The target is a YbaB/EbfC DNA-binding family protein from Nocardia.

Target sequence: MIGEQWAQLEAAAHARLGHIRQLSDDLADIRIRHTAAGGSVTVTVDGAANLLDLELSEYISQMSPTEFARTVTDTAAAAARLALARRAALIEEFNGQMNSQR

Starting minibinder sequence: SEEEKEAEERRIVVEATAKIVAKFRLKMGAIRKAKEEGVSEEEVEEKKEKARKWLKKKVEEAMAELRKKGIPTETFERIMYKNGKSFEKYFS

A model of the two together, with the target as the first chain:
């Protein structure tokens, strides 16, 4: 009797830890690679929207310096928004899973 | 807020990168045009070396500014090296 209650508690705790570990892994794996129209600029960010990479193609030679700077800035901002949206969606899904176990 | 700090750090790195690469691109383009107009191969190489030194100096100056602000420099340095090599390849 008492041994059964401890086993059930341990199994529930193990399952909850498993969900937390899965969320952590999913968040750590977020990568957003976003490319500007025309293919001139590609930005890669992680789930916290930290800049991981910036790739420029030879097509930037067809852009003015002002147009280039704006395109880089806008592309990076778009990548960041997508990464944060992905992060929020994963957290919302996790919270829904935790609440459904009530 | 932590989110505002991270966004500002990202913005600073992106703007520094964009400004330096845009100027380097213009320098390499001018060298290519000079080569097409008949400037000797020796003079072209001298101009390329000056552009490389300018790029190294600007990257180092930007990294110093990032360090003063407490922003890690590793990603910026890698991005600048990668894009610098790409432009030389495309415009040589």
């Amino acid at each position: 009797m008492i041994g059964e209650q401890w086993a059930q508690l341990e199994a529930a705790a193990h399952a909850r830890l498993g969900h937390i570990r899965q969320l952590s892994d999913d968040l750590a794996d977020i990568r957003i690679r976003h490319t500007a129209a025309g293919g001139s600029v590609t930005v890669t960010v992680d789930g916290a929207a930290n800049l991981l990479d910036l790739e420029l193609s030879e097509y930037i030679s067809q852009m003015s310096p002002t147009e280039f700077a704006r395109t880089v800035t806008d592309t990076a901002a778009a990548a960041a928004r997508l990464a944060l949206a992905r992060r929020a969606a994963l957290i919302e899904e996790f919270n829904g899973q935790m609440n459904s176990q009530r | 807020s932590e989110e505002e700090k991270e966004a500002e750090e990202r913005r600073i790195v992106v703007e520094a990168t964009a400004k330096i690469v845009a100027k380097f691109r213009l320098k390499m383009g001018a060298i290519r045009k000079a080569k097409e107009e008949g400037v000797s191969e020796e003079e072209v190489e001298e101009k390329k070396e000056k552009a490389r030194k300018w790029l190294k100096k600007k990257v180092e100056e930007a990294m110093a500014e990032l360090r003063k602000k407490g922003i890690p420099t590793e990603t910026f340095e890698r991005i600048m090296y990668k894009n610098g090599k790409s432009f030389e390849k495309y415009f040589s």

All structures here are modelled, so every effect on binding is a prediction rather than a measurement.

## Candidate 1: p.Arg10Val/p.Thr17Val

The template, meaning the best design so far, is initially the starting binder. On its helix 1, Arg10 hydrogen-bonds to the backbone of target Ala49 and touches Ala49 and Ala80, while Thr17 meets target Leu54.

These swaps are predicted to make a poorer binder. No reliable bound arrangement emerges. Valine's side chain cannot supply arginine's hydrogen bond, but either swap could be responsible.

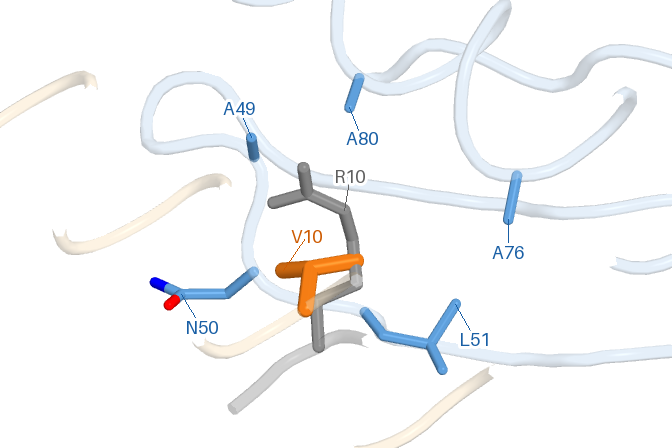
The p.Arg10Val swap, old side chain gray and new orange, with target Ala49, Leu51 and Ala80 in blue. Throughout, dashed lines are the polar contacts of just the one model drawn; only those that persist from model to model count as bonds in the text.

## Candidate 2: p.Ala18Asp/p.Phe87Ile

Binder Ala18, on helix 1, rests against target Ala69 and Val72. Binder Phe87, on helix 3, touches target Leu56.

The prediction places this pair below the template, with its position on the target uncertain. Burying a charged aspartate against nonpolar side chains is a plausible cost, though that swap is not tested alone.

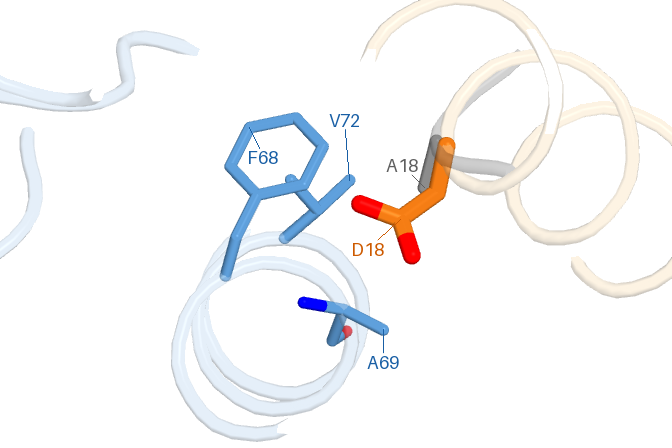
The p.Ala18Asp swap, overlaid on the template's pose, beside target Phe68, Ala69 and Val72.

## Candidate 3: p.Ala22Leu/p.Asn83Arg

Binder Ala22 (helix 1) touches target Phe68. Binder Asn83 (helix 3) hydrogen-bonds to target Leu54's backbone and contacts Leu56.

The complex is expected to form less readily, and its geometry is unsettled. Both replacements are larger, so either might crowd a close fit.

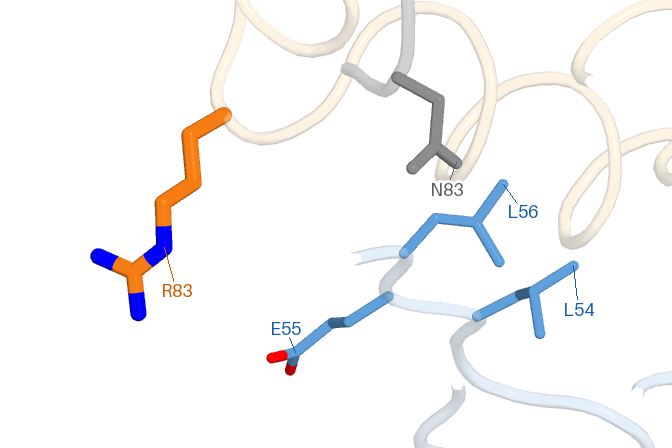
The p.Asn83Arg swap, overlaid on the template's pose, beside target Leu54, Glu55 and Leu56.

## Candidate 4: p.Arg10Tyr

Binder Arg10, which contacts target Ala49 and Ala80, now changes alone.

The predicted outcome is a loss against the template. There is no dependable pose to inspect, but a rigid aromatic ring may fit this site less easily than flexible arginine.

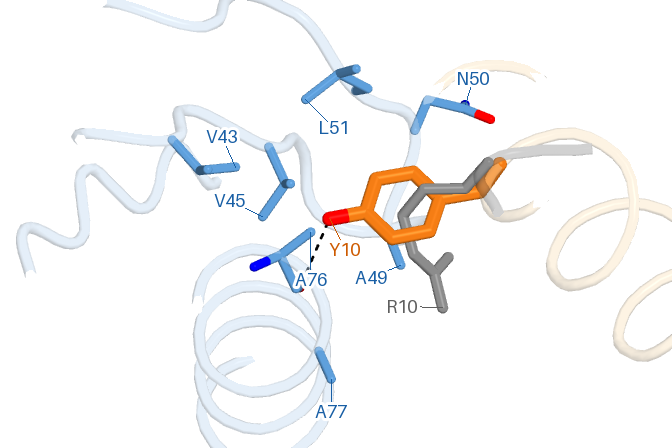
The p.Arg10Tyr swap near target Val45, Ala49, Leu51 and Ala76.

## Candidate 5: p.Leu26Glu

Binder Leu26, on helix 1, only grazes target Pro65.

After this swap, the binder is predicted to hold on far more tightly, and Glu26 enters the template. It too only brushes Pro65, so contacts do not explain the gain. Glutamate may suit a water-exposed edge better than leucine does.

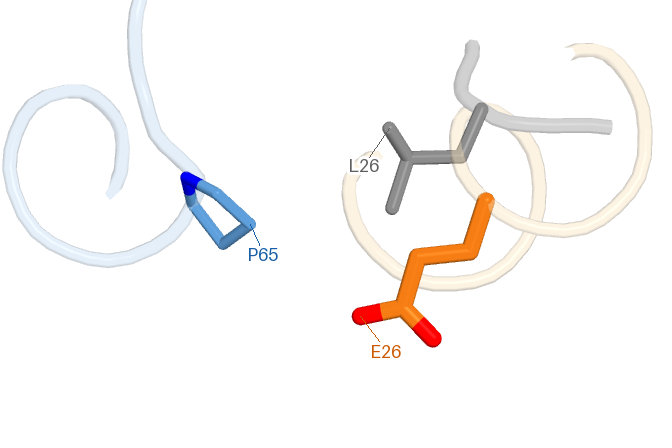
The p.Leu26Glu swap beside target Pro65.

## Candidate 6: p.Arg11Leu/p.Tyr90Ile

Binder Arg11 (helix 1) has no lasting target contact. Binder Tyr90 (helix 3) hydrogen-bonds to target Leu56's backbone and lies against Ser57, Glu58 and Ile60.

The computed interface is far worse than the template's. Leu11 stays out of steady contact, and Ile90 keeps only target Glu58. Binder Asn83 also loses a bond to target Leu56's backbone. Weaker anchoring there may matter in this template, but the swap at 11 cannot be excluded.

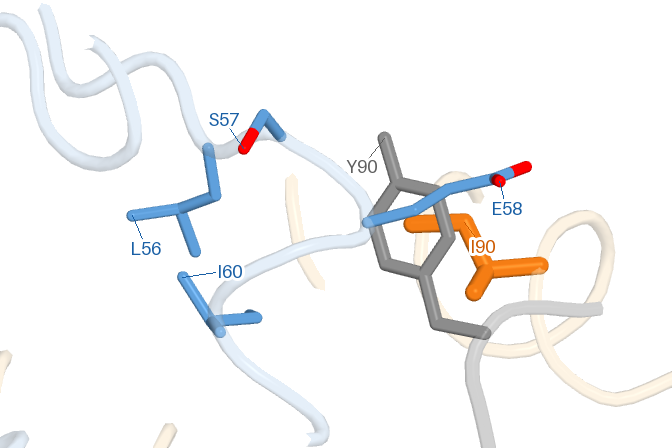
The p.Tyr90Ile swap with target Leu56, Ser57, Glu58 and Ile60.

## Candidate 7: p.Glu9Lys/p.Arg25His

On binder helix 1, Glu9 has no regular target partner, while Arg25 hydrogen-bonds to the backbone of target Ser61 and Met63.

The pair is predicted to make a far better binder, and both swaps join the template. His25 bonds to the backbone of target Ile60 and Met63 and nestles against Ile60, Pro65 and Phe68. Its compact ring may help by combining polar and nonpolar contacts. Lys9 finds no steady partner, although the charge reversal could also contribute.

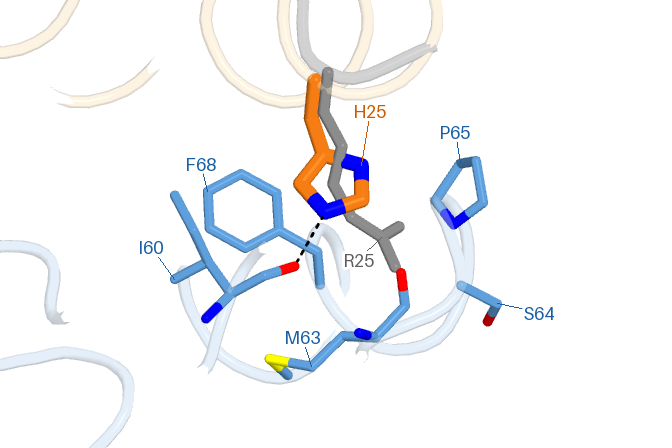
The p.Arg25His swap, old binder overlaid on the new pose, with target Ile60, Met63, Pro65 and Phe68.

## Candidate 8: p.Arg32Thr/p.Thr75Leu

Binder Arg32 (helix 1) touches target Ser61 and hydrogen-bonds to its backbone. Binder Thr75 (helix 3) meets target Leu52.

Modelling puts this candidate far below the template and cannot place it reliably. Threonine may be too short to reach Ser61, or leucine too bulky beside Leu52.

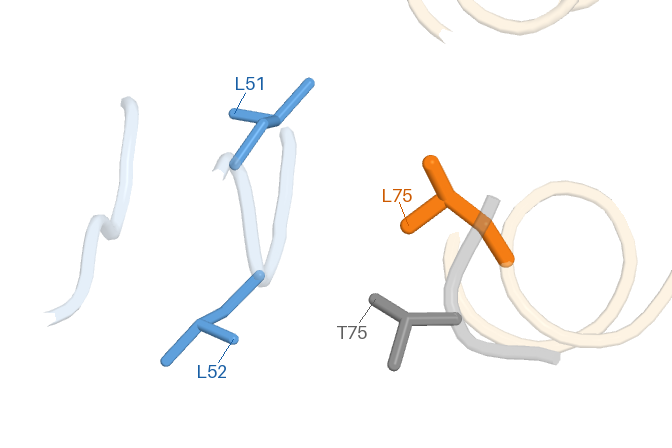
The p.Thr75Leu swap beside target Leu51 and Leu52.

## Candidate 9: p.Val13Phe/p.Ile79Met

Binder Val13 (helix 1) touches target Leu51, and binder Ile79 (helix 3) covers target Leu51, Asp53 and Leu54.

The complex is expected to form about as readily, so the template stays. Both new residues keep the same partners, suggesting that this patch accepts several hydrophobic shapes.

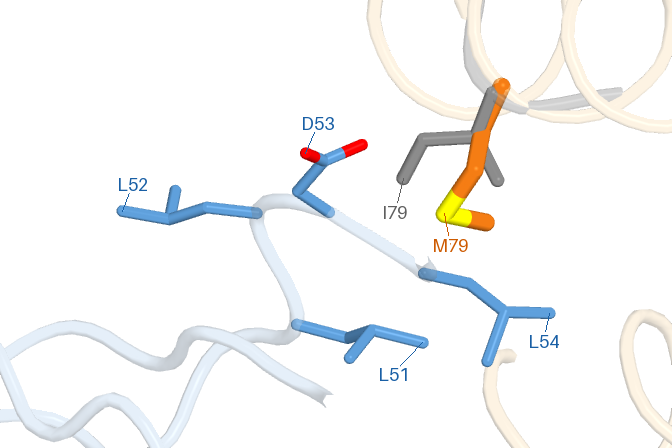
The p.Ile79Met swap with target Leu51 through Leu54.

## Candidate 10: p.Arg32Ala/p.Ile79Lys

Binder Arg32 bonds to target Ser61's backbone, while binder Ile79 sits against target Leu51, Asp53 and Leu54.

The predicted result is a loss. Ala32 no longer reaches the target, and Lys79 keeps only target Asp53. Binder Thr75 loses target Leu52, and binder Arg78 loses its links to Leu52 and Asp53. A charge on this leucine-rich patch, the missing Ser61 bond, or both could be the cause.

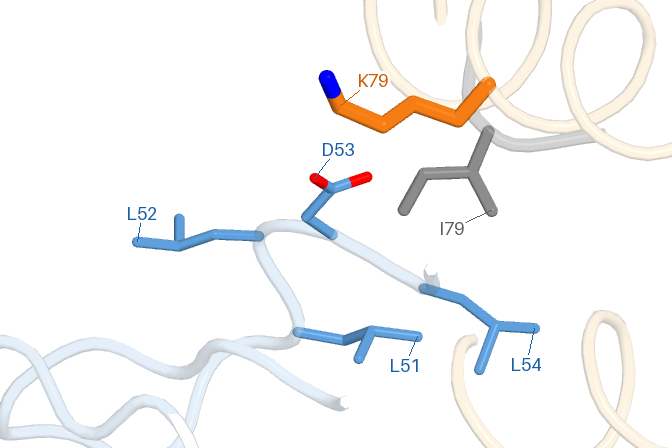
The p.Ile79Lys swap with target Leu51 through Leu54.

## Candidate 11: p.Val21Leu/p.Phe87Ile

Binder Val21 (helix 1) contacts target Phe68 and Val72. Binder Phe87 now touches target Leu56, Ile60 and Phe68.

The binder is predicted to grip more tightly, and both swaps enter the template. Leu21 and Ile87 share target Phe68, Ile87 retains target Leu56, and binder Ala18 gains target Val72. Redistributing hydrophobic bulk may improve the fit. This also points to Asp18 as candidate 2's problem, though the templates differ.

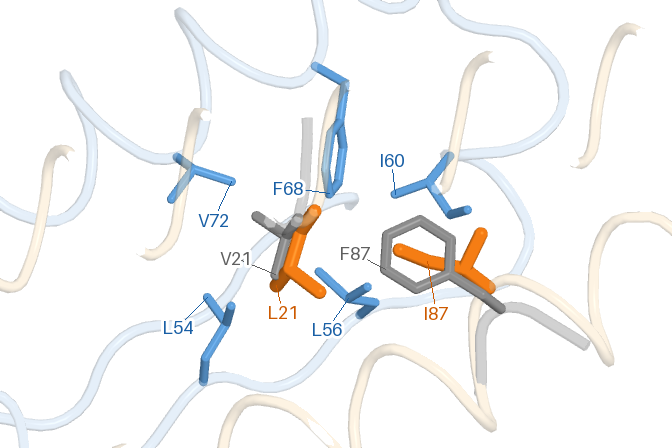
The p.Val21Leu/p.Phe87Ile swaps among target Leu56, Ile60, Phe68 and Val72.

## Candidate 12: p.Arg10Ile/p.Arg78Asp

Binder Arg10 now bonds to target Ala48's backbone and touches Ala49. Binder Arg78 (helix 3) bonds to target Leu52's backbone and forms a salt bridge with Asp53.

The computed interface roughly equals that of the template, which stays. Asp78 loses steady contact, while Ile10 meets target Val45, Ala49 and Ala80, and binder Lys9 hydrogen-bonds to target Asn50. Gains may offset losses.

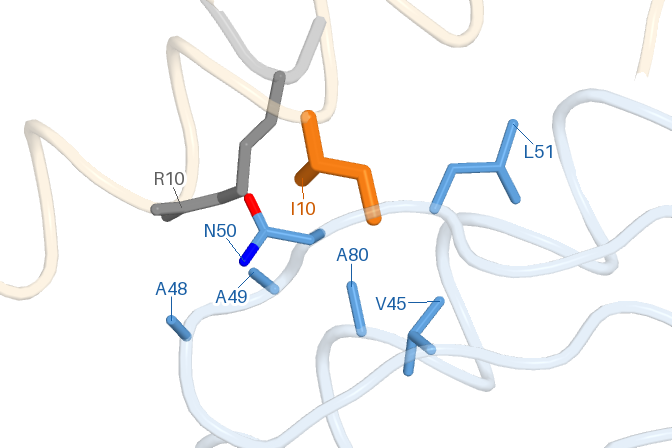
The p.Arg10Ile swap with target Val45, Ala48, Ala49 and Ala80.

## Candidate 13: p.His25Thr/p.Tyr90Thr

Binder His25 bonds to the backbone of target Ile60 and Met63 and touches Ile60, Ser64, Pro65 and Phe68. Binder Tyr90 bonds to target Leu56's backbone and covers Leu56 through Glu58, plus Ile60.

Predicted binding is essentially unchanged, and the template stays. Those hydrogen bonds vanish, but Thr25 touches target Phe68, and Thr90 meets target Glu58, Ile60 and Ser61. Binder Ala22 gains target Pro65 and Phe68, perhaps compensating.

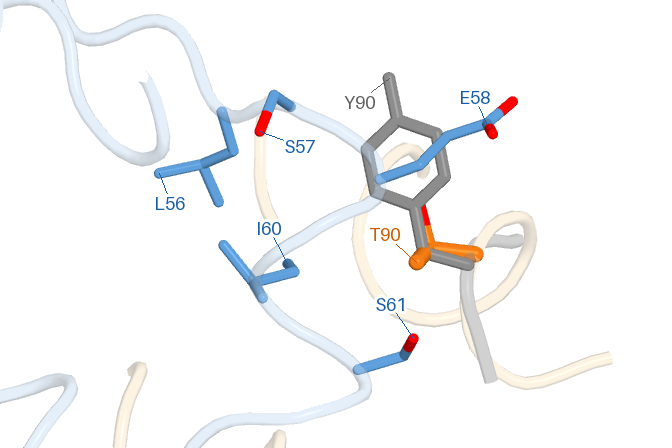
The p.Tyr90Thr swap with target Leu56, Glu58, Ile60 and Ser61.

## Candidate 14: p.Thr17Ile/p.Met28Phe

On binder helix 1, Thr17 skims target Leu51 and Leu54, and Met28 has no consistent contact.

The prediction places this pair about level with the template, which is retained. Ile17 still only skims those leucines and Phe28 remains unengaged, so the added hydrophobic surface probably goes unused.

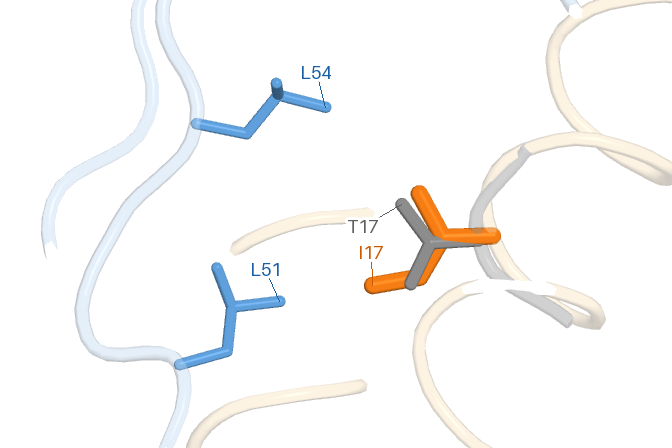
The p.Thr17Ile swap beside target Leu51 and Leu54.

## Candidate 15: p.Val13Ile/p.Thr17Trp

Binder Val13 and Thr17 both lightly touch target Leu51, and Thr17 also grazes target Leu54.

The complex is expected to form about as readily, leaving the template in place. Ile13 settles against target Leu51, and Trp17 reaches target Val43, Leu51, Leu54 and Val72. Binder Arg10, Thr75 and Ile79 each lose a contact, which may cancel the added packing.

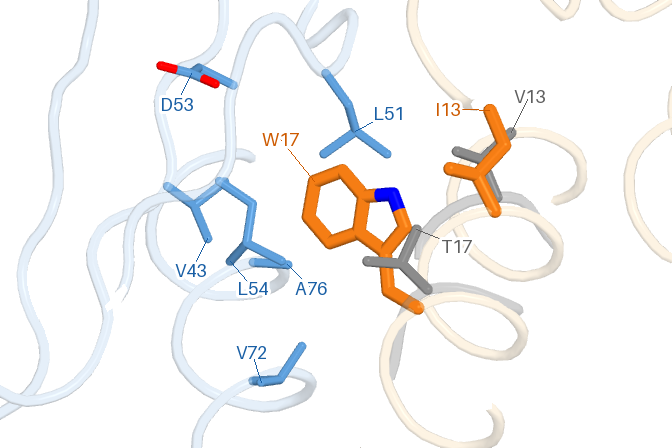
The p.Val13Ile/p.Thr17Trp swaps among target Val43, Leu51, Leu54 and Val72.

## Candidate 16: p.His25Arg/p.Tyr90Ile

Binder His25 bonds to the target backbone at Ile60 and Met63, and binder Tyr90 does so at Leu56.

The predicted outcome is a wash, so neither swap is kept. Arg25 bonds to the backbone of target Ile60, Ser61 and Met63 and touches Pro65, while Ile90 meets target Glu58 and Ile60. Neither ring seems essential here, which cautions against attributing the outcomes of candidates 6 and 7 to positions 90 and 25 alone.

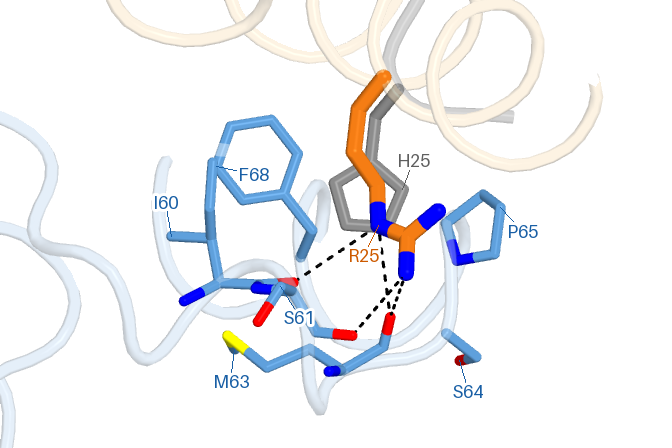
The p.His25Arg swap with target Ile60, Ser61, Met63 and Pro65.

## What the predictions favor

The best design is candidate 11, predicted to bind far better than the start. It carries p.Glu9Lys/p.Val21Leu/p.Arg25His/p.Leu26Glu/p.Phe87Ile.

Final sequence: SEEEKEAEKRRIVVEATAKILAKFHEKMGAIRKAKEEGVSEEEVEEKKEKARKWLKKKVEEAMAELRKKGIPTETFERIMYKNGKSIEKYFS

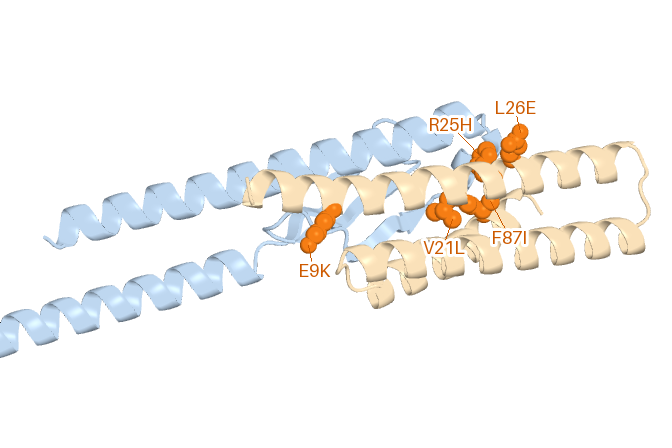
The final complex, target pale blue and binder pale orange, with side chains changed from the start as orange spheres.

The predictions favor a hydrophobic centre: binder Leu21 and Ile87 against target Phe68, small Ala18 against target Val72, and isoleucine or methionine at binder position 79 over target Leu51 and Leu54. Around it, polar binder side chains engage the target backbone, Asn83 at Leu54 and Arg32 at Ser61. Binder Glu26 is the only gain traced to a single swap. Binder positions 13, 17, 25 and 90 accept several side chains, at least in later templates.

The predictions disfavor tyrosine at binder position 10. On the weaker evidence of paired swaps, they also argue against charge at 18 or 79, shortening Arg32, and added bulk at 22, 75 or 83.